Interviewer: What surface of the target does the binder cover?

Designer: A largely hydrophobic face of strands, with neighbouring loops and a helical patch, on a Zn-ribbon domain-containing OB-fold protein from Actinomycetes. All structures and binding changes here are computed, and none is confirmed by measurement.

Interviewer: The target sequence is: MSQSDFLPPERPGTAPYWDATRSRRLLLQRCRACGQLIHHPREACPHCLAQDFVWEESTGRGSVHAVSVHHRPFEVMTTQDCPYVVAFVDLDDGVRFLSDIVGPDRETAAVGDRVRLVWKPVAGGCHLPLFELDR

The starting minibinder is: GHFAYELSKKELNKALRDAKYYLEAEGEDFEDYELVDAYGFPNGVVALLFYNKKEGSHKLLVFPLEDDDDNQ

This is the structural model for those sequences.
């Protein structure tokens, strides 16, 4: 256990998502009733309220939809994490994904830039899906 | 790294009020913006994605949101 590591929540319906991150796989939830792809695991589809889902693995590739660069730490972070870059990523799979962009050139991230999935170890043998610029 | 969660109705209303304040302080017209997505992080920060109808572009606002009643 690490004092700074994220501990994945133990919630119904999220186990397949977190289990897949142990092997560095990003699962997306697809509603079989309406066909919409969902990033945040849910018990009911936010679009049509159906409870009939399948899991699909993301390619882990996408482009920056929106980005914000932060030079000051938030409460749970240290100055060693700065600057940190928060972004919505348009995954090629067809869903918008909120995460961080990491790496030495992250500060230059701009709308339209290509990104690829990278992994940060966290508690329980799981990993957080983050992105780096793919230039 | 963060794991985002869906904001409650109360949290969202507060976040939108704060976003309006921030945008108008920078000379923007809040009525030009439509909310597209909103998420919170365990550290008390929110991320709000807006679409600006006038410019045809998106804007991401990220700021701390307290989980208690704010005096502002």
């Amino acid at each position: 256990m690490s004092q700074s590591d994220f501990l994945p929540p133990e919630r119904p319906g999220t186990a397949p998502y977190w289990d897949a991150t142990r092997s560095r796989r990003l699962l997306l939830q697809r509603c079989r009733a309406c066909g919409q792809l969902i990033h945040h695991p849910r018990e009911a589809c936010p679009h049509c309220l159906a409870q009939d889902f399948v899991w699909e693995e993301s390619t882990g590739r996408g482009s920056v939809h929106a980005v914000s660069v932060h030079h000051r730490p938030f409460e749970v972070m240290t100055t060693q994490d700065c600057p940190y870059v928060v972004a919505f990523v348009d995954l090629d799979d067809g869903v918008r994904f909120l995460s961080d962009i990491v790496g030495p050139d992250r500060e230059t991230a701009a709308v339209g830039d290509r990104v690829r999935l990278v992994w940060k170890p966290v508690a329980g043998g799981c990993h957080l899906p983050l992105f780096e610029l793919d230039r | 790294g963060h794991f985002a969660y869906e904001l409650s109705k109360k949290e969202l209303n507060k976040a939108l009020r704060d976003a309006k304040y921030y945008l108008e302080a920078e000379g923007e017209d809040f009525e030009d913006y439509e909310l597209v997505d909103a998420y919170g992080f365990p550290n008390g920060v929110v991320a709000l994605l807006f679409y600006n109808k006038k410019e045809g572009s998106h804007k991401l606002l990220v700021f701390p949101l307290e989980d208690d009643d704010d005096n502002q």

Each round mutates the incumbent, the best binder so far. What does L60R do?

Designer: It is predicted to weaken binding. The binder's L60, on its third strand, lies against target A66, V67, S68, V86 and F88. Arginine yields no reliable pose, probably because this mostly nonpolar patch accommodates charge poorly.

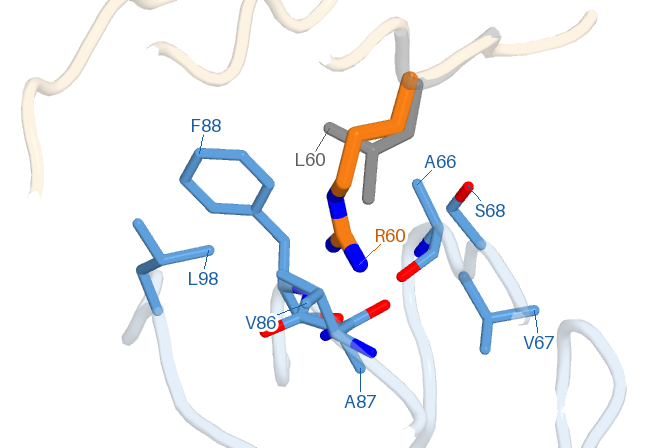
L60R, overlaid on the earlier pose near target V86 and F88, with the old side chain gray, the new orange and target residues blue. The close-ups each come from a single predicted structure, whose polar contacts are dashed; a bond that most other predictions lack is treated as absent in the text.

Interviewer: And F3L, in the binder's N-terminal loop?

Designer: Computed binding goes down. Phenylalanine nestles among target F6, P9, Y17 and W18, while leucine leaves the pose uncertain. This aromatic cluster seems to prefer a ring.

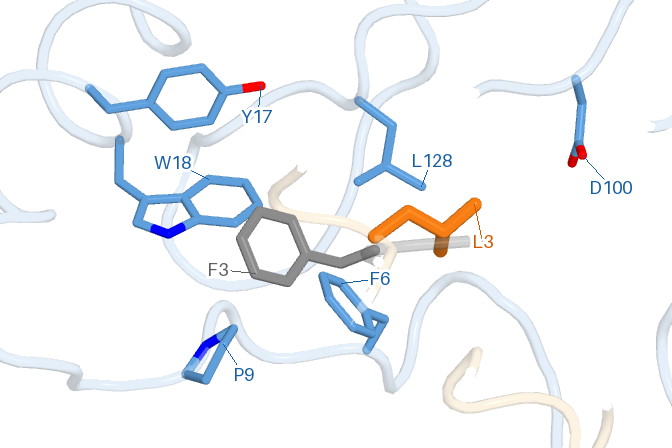
F3L beside target F6, P9, Y17 and W18.

Interviewer: Next door, A4L?

Designer: It ranks worse. Alanine only grazes target H40 and L98, and leucine gives no dependable pose. Crowding is possible, but the contacts don't show it.

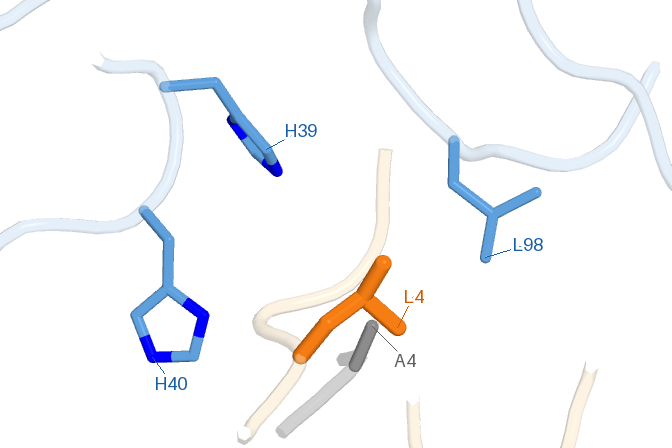
A4L near target H39, H40 and L98.

Interviewer: What about F41M, on the first strand?

Designer: The modelled interaction gets much stronger, making this the incumbent. Phenylalanine touches target L98, whereas methionine also reaches V86, although the binder's V62 loses target F74. A flexible side chain may fit here better than a rigid ring.

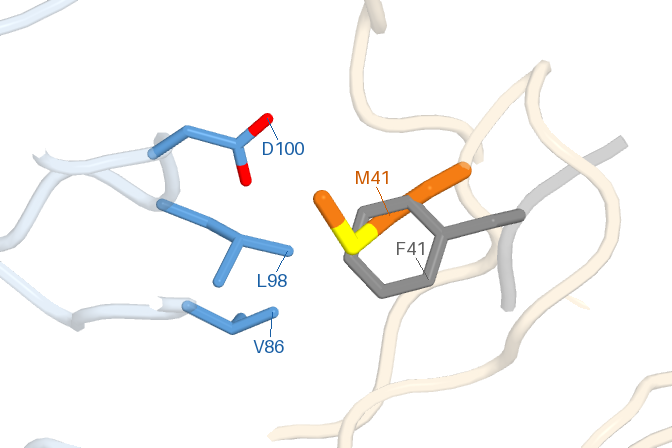
F41M with target V86 and L98.

Interviewer: How do A4V, E6L and M41I fare together?

Designer: They underperform badly in silico. V4 keeps the backbone hydrogen bond to target H40 and adds packing there. However, L6 cannot form glutamate's salt bridge with target R42, and I41 keeps target L98 but loses V86. Either loss could matter.

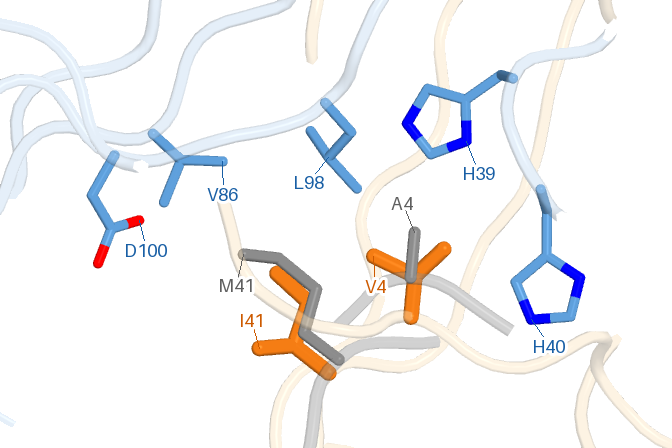
A4V and M41I near target H40, V86 and L98.

Interviewer: And D37P, Y39T and L60I?

Designer: They rank far worse, with no trustworthy pose. In the incumbent, D37 pairs with target R96, while Y39 and L60 both meet target F88. Proline removes a charge and may disrupt the first strand, but the blame cannot be apportioned.

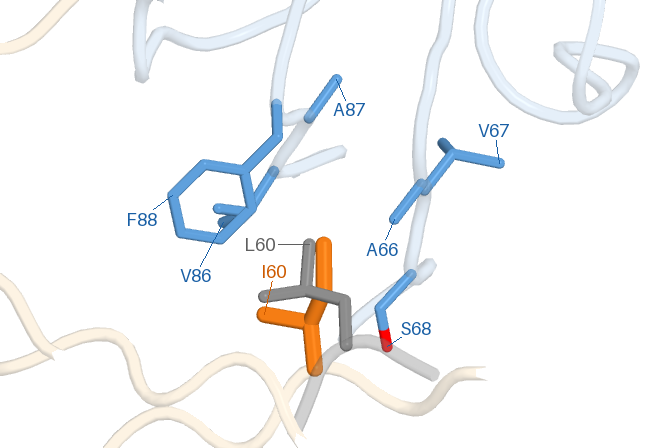
L60I against target A66, V67, S68, V86 and F88.

Interviewer: What happens with N43L and H58Q?

Designer: Computed binding drops sharply. Loop position 43 trades target M77 for S2 and Q3. On the third strand, Q58 keeps histidine's contact with target H65 and adds a hydrogen bond. These contacts don't explain so large a drop.

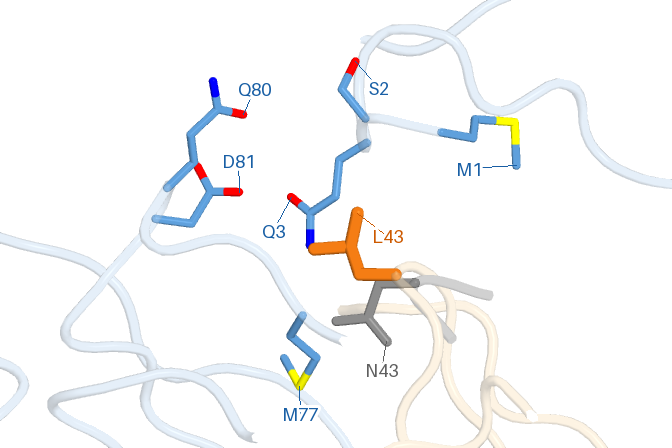
N43L near target S2, Q3 and M77.

Interviewer: Then the loop mutations H2L, A4P and P42T?

Designer: They are predicted to strengthen binding, and all are carried forward. Position 2 leaves target S99 for Q3, F6 and L128, greasier company that plausibly suits leucine. P4 rests on target H40 without alanine's backbone hydrogen bond or L98 contact, and T42 touches target F6 as proline does. The binder's G1 gains a backbone hydrogen bond to target D100, while M41 loses target V86. No single mutation can claim the gain.

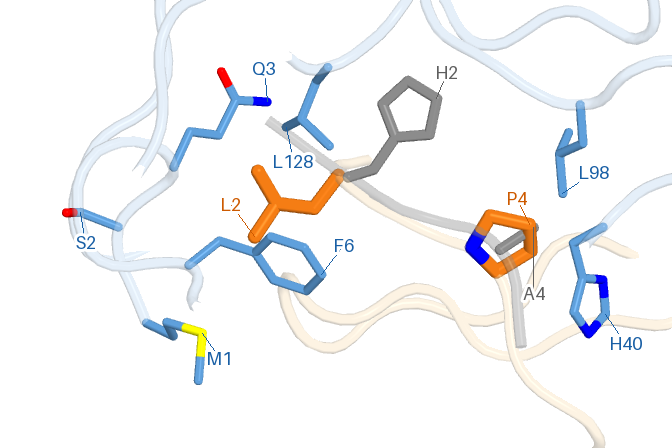
H2L and A4P near target Q3, F6, H40 and L128.

Interviewer: What do V36E and D37E do on the first strand?

Designer: Computed binding is essentially unchanged, so the incumbent stays. Valine hardly reaches target R96, while E36 forms a salt bridge with it. E37 preserves aspartate's contacts with target R96 and F88. Another acid may add little when that arginine already has a partner.

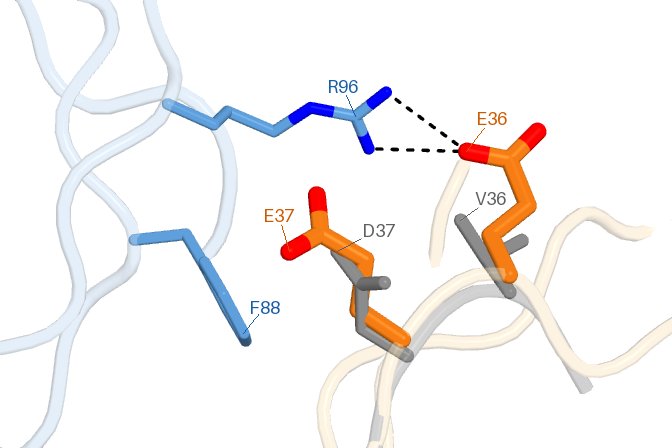
V36E and D37E beside target F88 and R96.

Interviewer: And Y5L with L49V?

Designer: The modelled interaction gets much weaker. Loop residue Y5 only brushes target H40, and leucine makes no lasting contact. On the second strand, L49 spans target H65, F88 and R96, but the shorter valine reaches only F88. The salt bridges to target R42 and R96 also vanish, so the damage seems to spread, whichever mutation starts it.

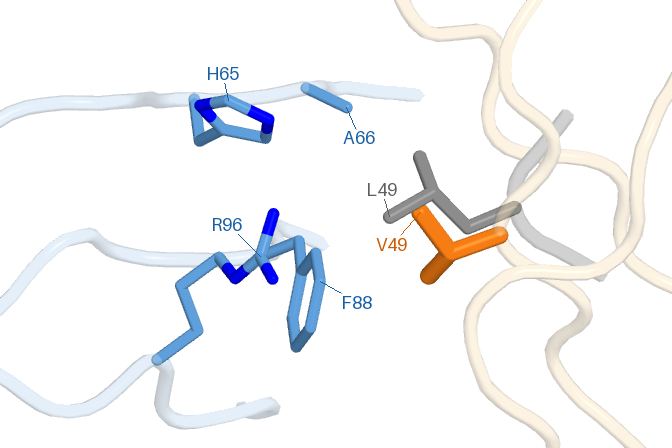
L49V with target H65, F88 and R96.

Interviewer: What about D37E alone?

Designer: It ranks about the same and is not kept this round. Both acids lean on target F88 and pair with R96, so either length appears to serve.

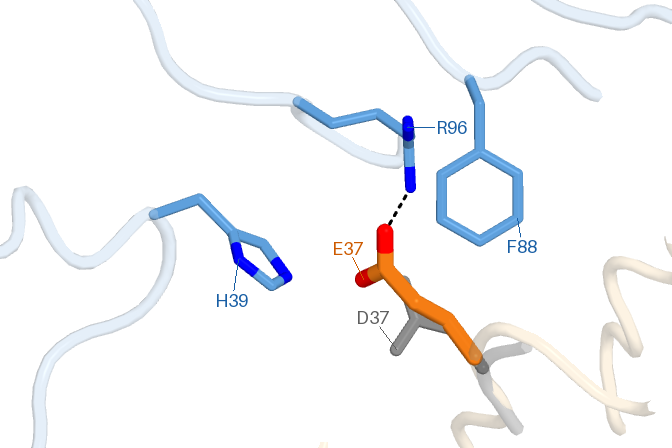
D37E with target F88 and R96.

Interviewer: And Y39T alone?

Designer: It underperforms in silico. Tyrosine covers target H40, F88 and L98 and hydrogen-bonds to R42, while threonine retains only L98. The binder's L2, F3 and T42 also lose contacts, suggesting that the large ring helps seat the neighbouring loops.

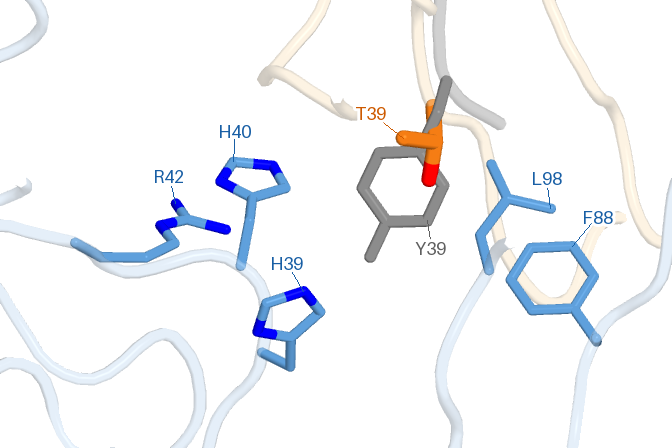
Y39T near target H40, R42, F88 and L98.

Interviewer: How does D37E do with N43D?

Designer: Computed binding goes up, and both join the incumbent. E37 keeps the same partners and is neutral alone, which points to N43D. Asparagine skims target V76, M77 and Q80, whereas aspartate settles against M77 and hydrogen-bonds to Y84. The binder's G1 also bonds to target Y84. These gains apparently outweigh placing an acid near target D100.

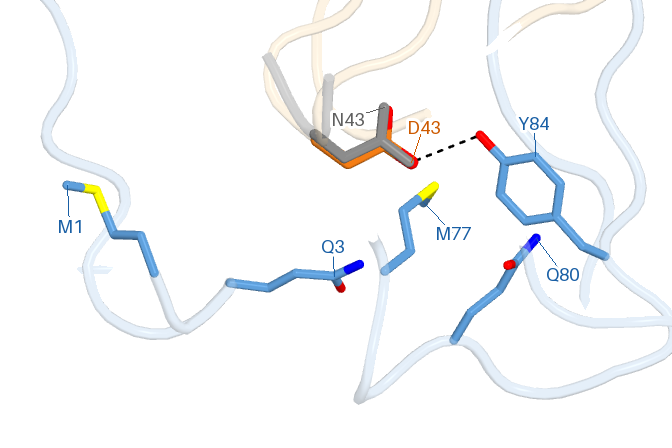
N43D near target M77, Q80 and Y84.

Interviewer: What does F3R do?

Designer: It is predicted to weaken binding. F3 contacts target F6, Y17, W18, H40, P41 and L128, but arginine keeps only W18, and the hydrogen bonds to target Y84 disappear. As with leucine, the missing aromatic ring is a likely cause.

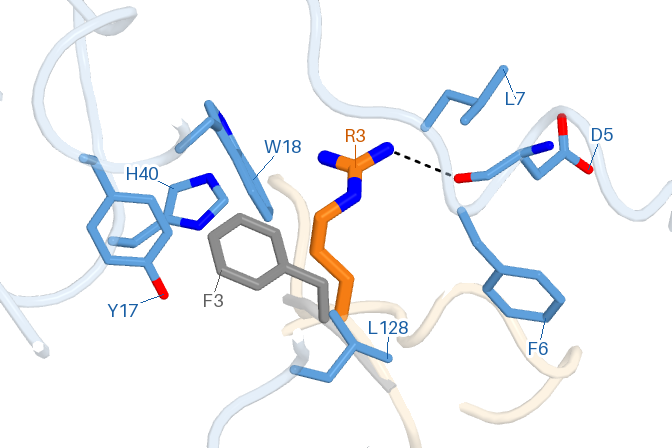
F3R among target F6, Y17, W18, H40 and L128.

Interviewer: And L2R, D43E and V45E?

Designer: The combination ranks worse. R2 trades leucine's contacts with target Q3 and K120 for F6 and a salt bridge to D100. E43 loses aspartate's hold on target M77 and Y84. On the second strand, E45 hydrogen-bonds to target Y84 but gives up valine's contact with M77. The new polar bonds seemingly fail to repay the losses.

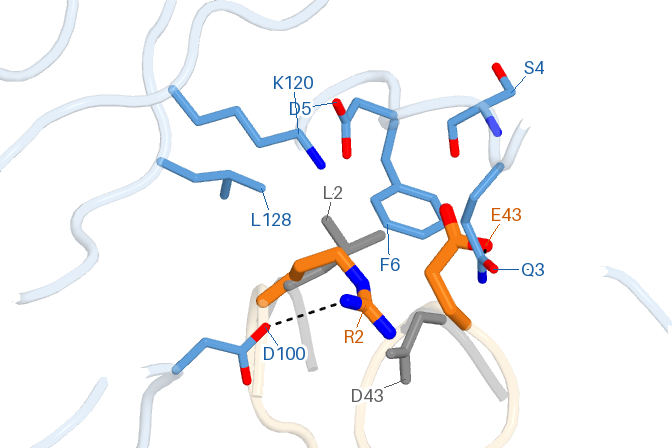
L2R and D43E near target Q3, F6, D100 and L128.

Interviewer: What about Y39I with P64I?

Designer: Computed binding falls steeply. I39 keeps target F88 and L98 but swaps H40 for H39. On the third strand, I64 keeps target F74 and swaps V76 for M77. The binder's G1, L2 and F3 lose contacts too. That echoes Y39T, though P64I may share responsibility.

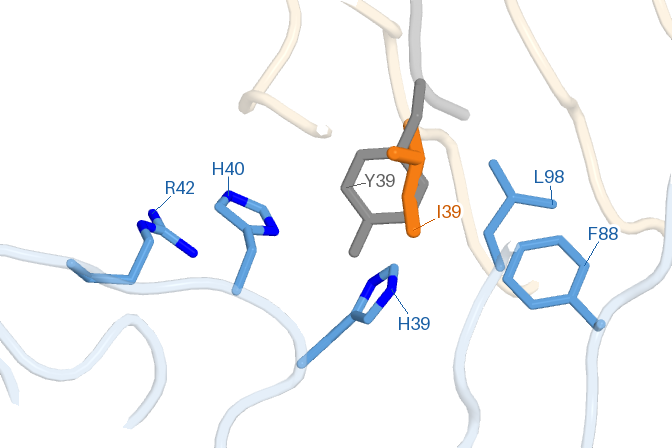
Y39I near target H39, H40, F88 and L98.

Interviewer: Which design comes out best overall?

Designer: The one carrying H2L, A4P, D37E, F41M, P42T and N43D. It ranks far better than the start and has a confidently predicted interface.

Its sequence is: GLFPYELSKKELNKALRDAKYYLEAEGEDFEDYELVEAYGMTDGVVALLFYNKKEGSHKLLVFPLEDDDDNQ

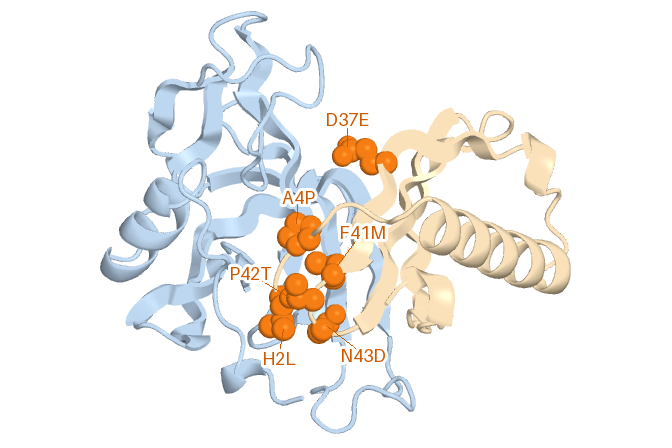
The final complex, with the target pale blue, the binder pale orange and side chains differing from the start as orange spheres.

Interviewer: So what does this target want from a binder?

Designer: The predictions favor a nonpolar core over the target's strands: leucine at binder position 60 against V86 and F88, and methionine at 41 against L98, supported by L49, V45 and V62. They favor aromatic rings at binder position 3, beside target Y17 and W18, and at 39, across target H40, F88 and L98.

Around that core, they favor aspartate at binder position 43 for target Y84, either acid at 37 for target R96 and, less certainly, glutamate at 6 for target R42. Leucine at 2, proline at 4 and threonine at 42 are supported only as a set.

The predictions argue against arginine at binder positions 3 or 60, smaller side chains at 3 or 39, and leucine at 4. Extra salt bridges or hydrogen bonds do not guarantee better computed binding, especially when packing is lost along the way.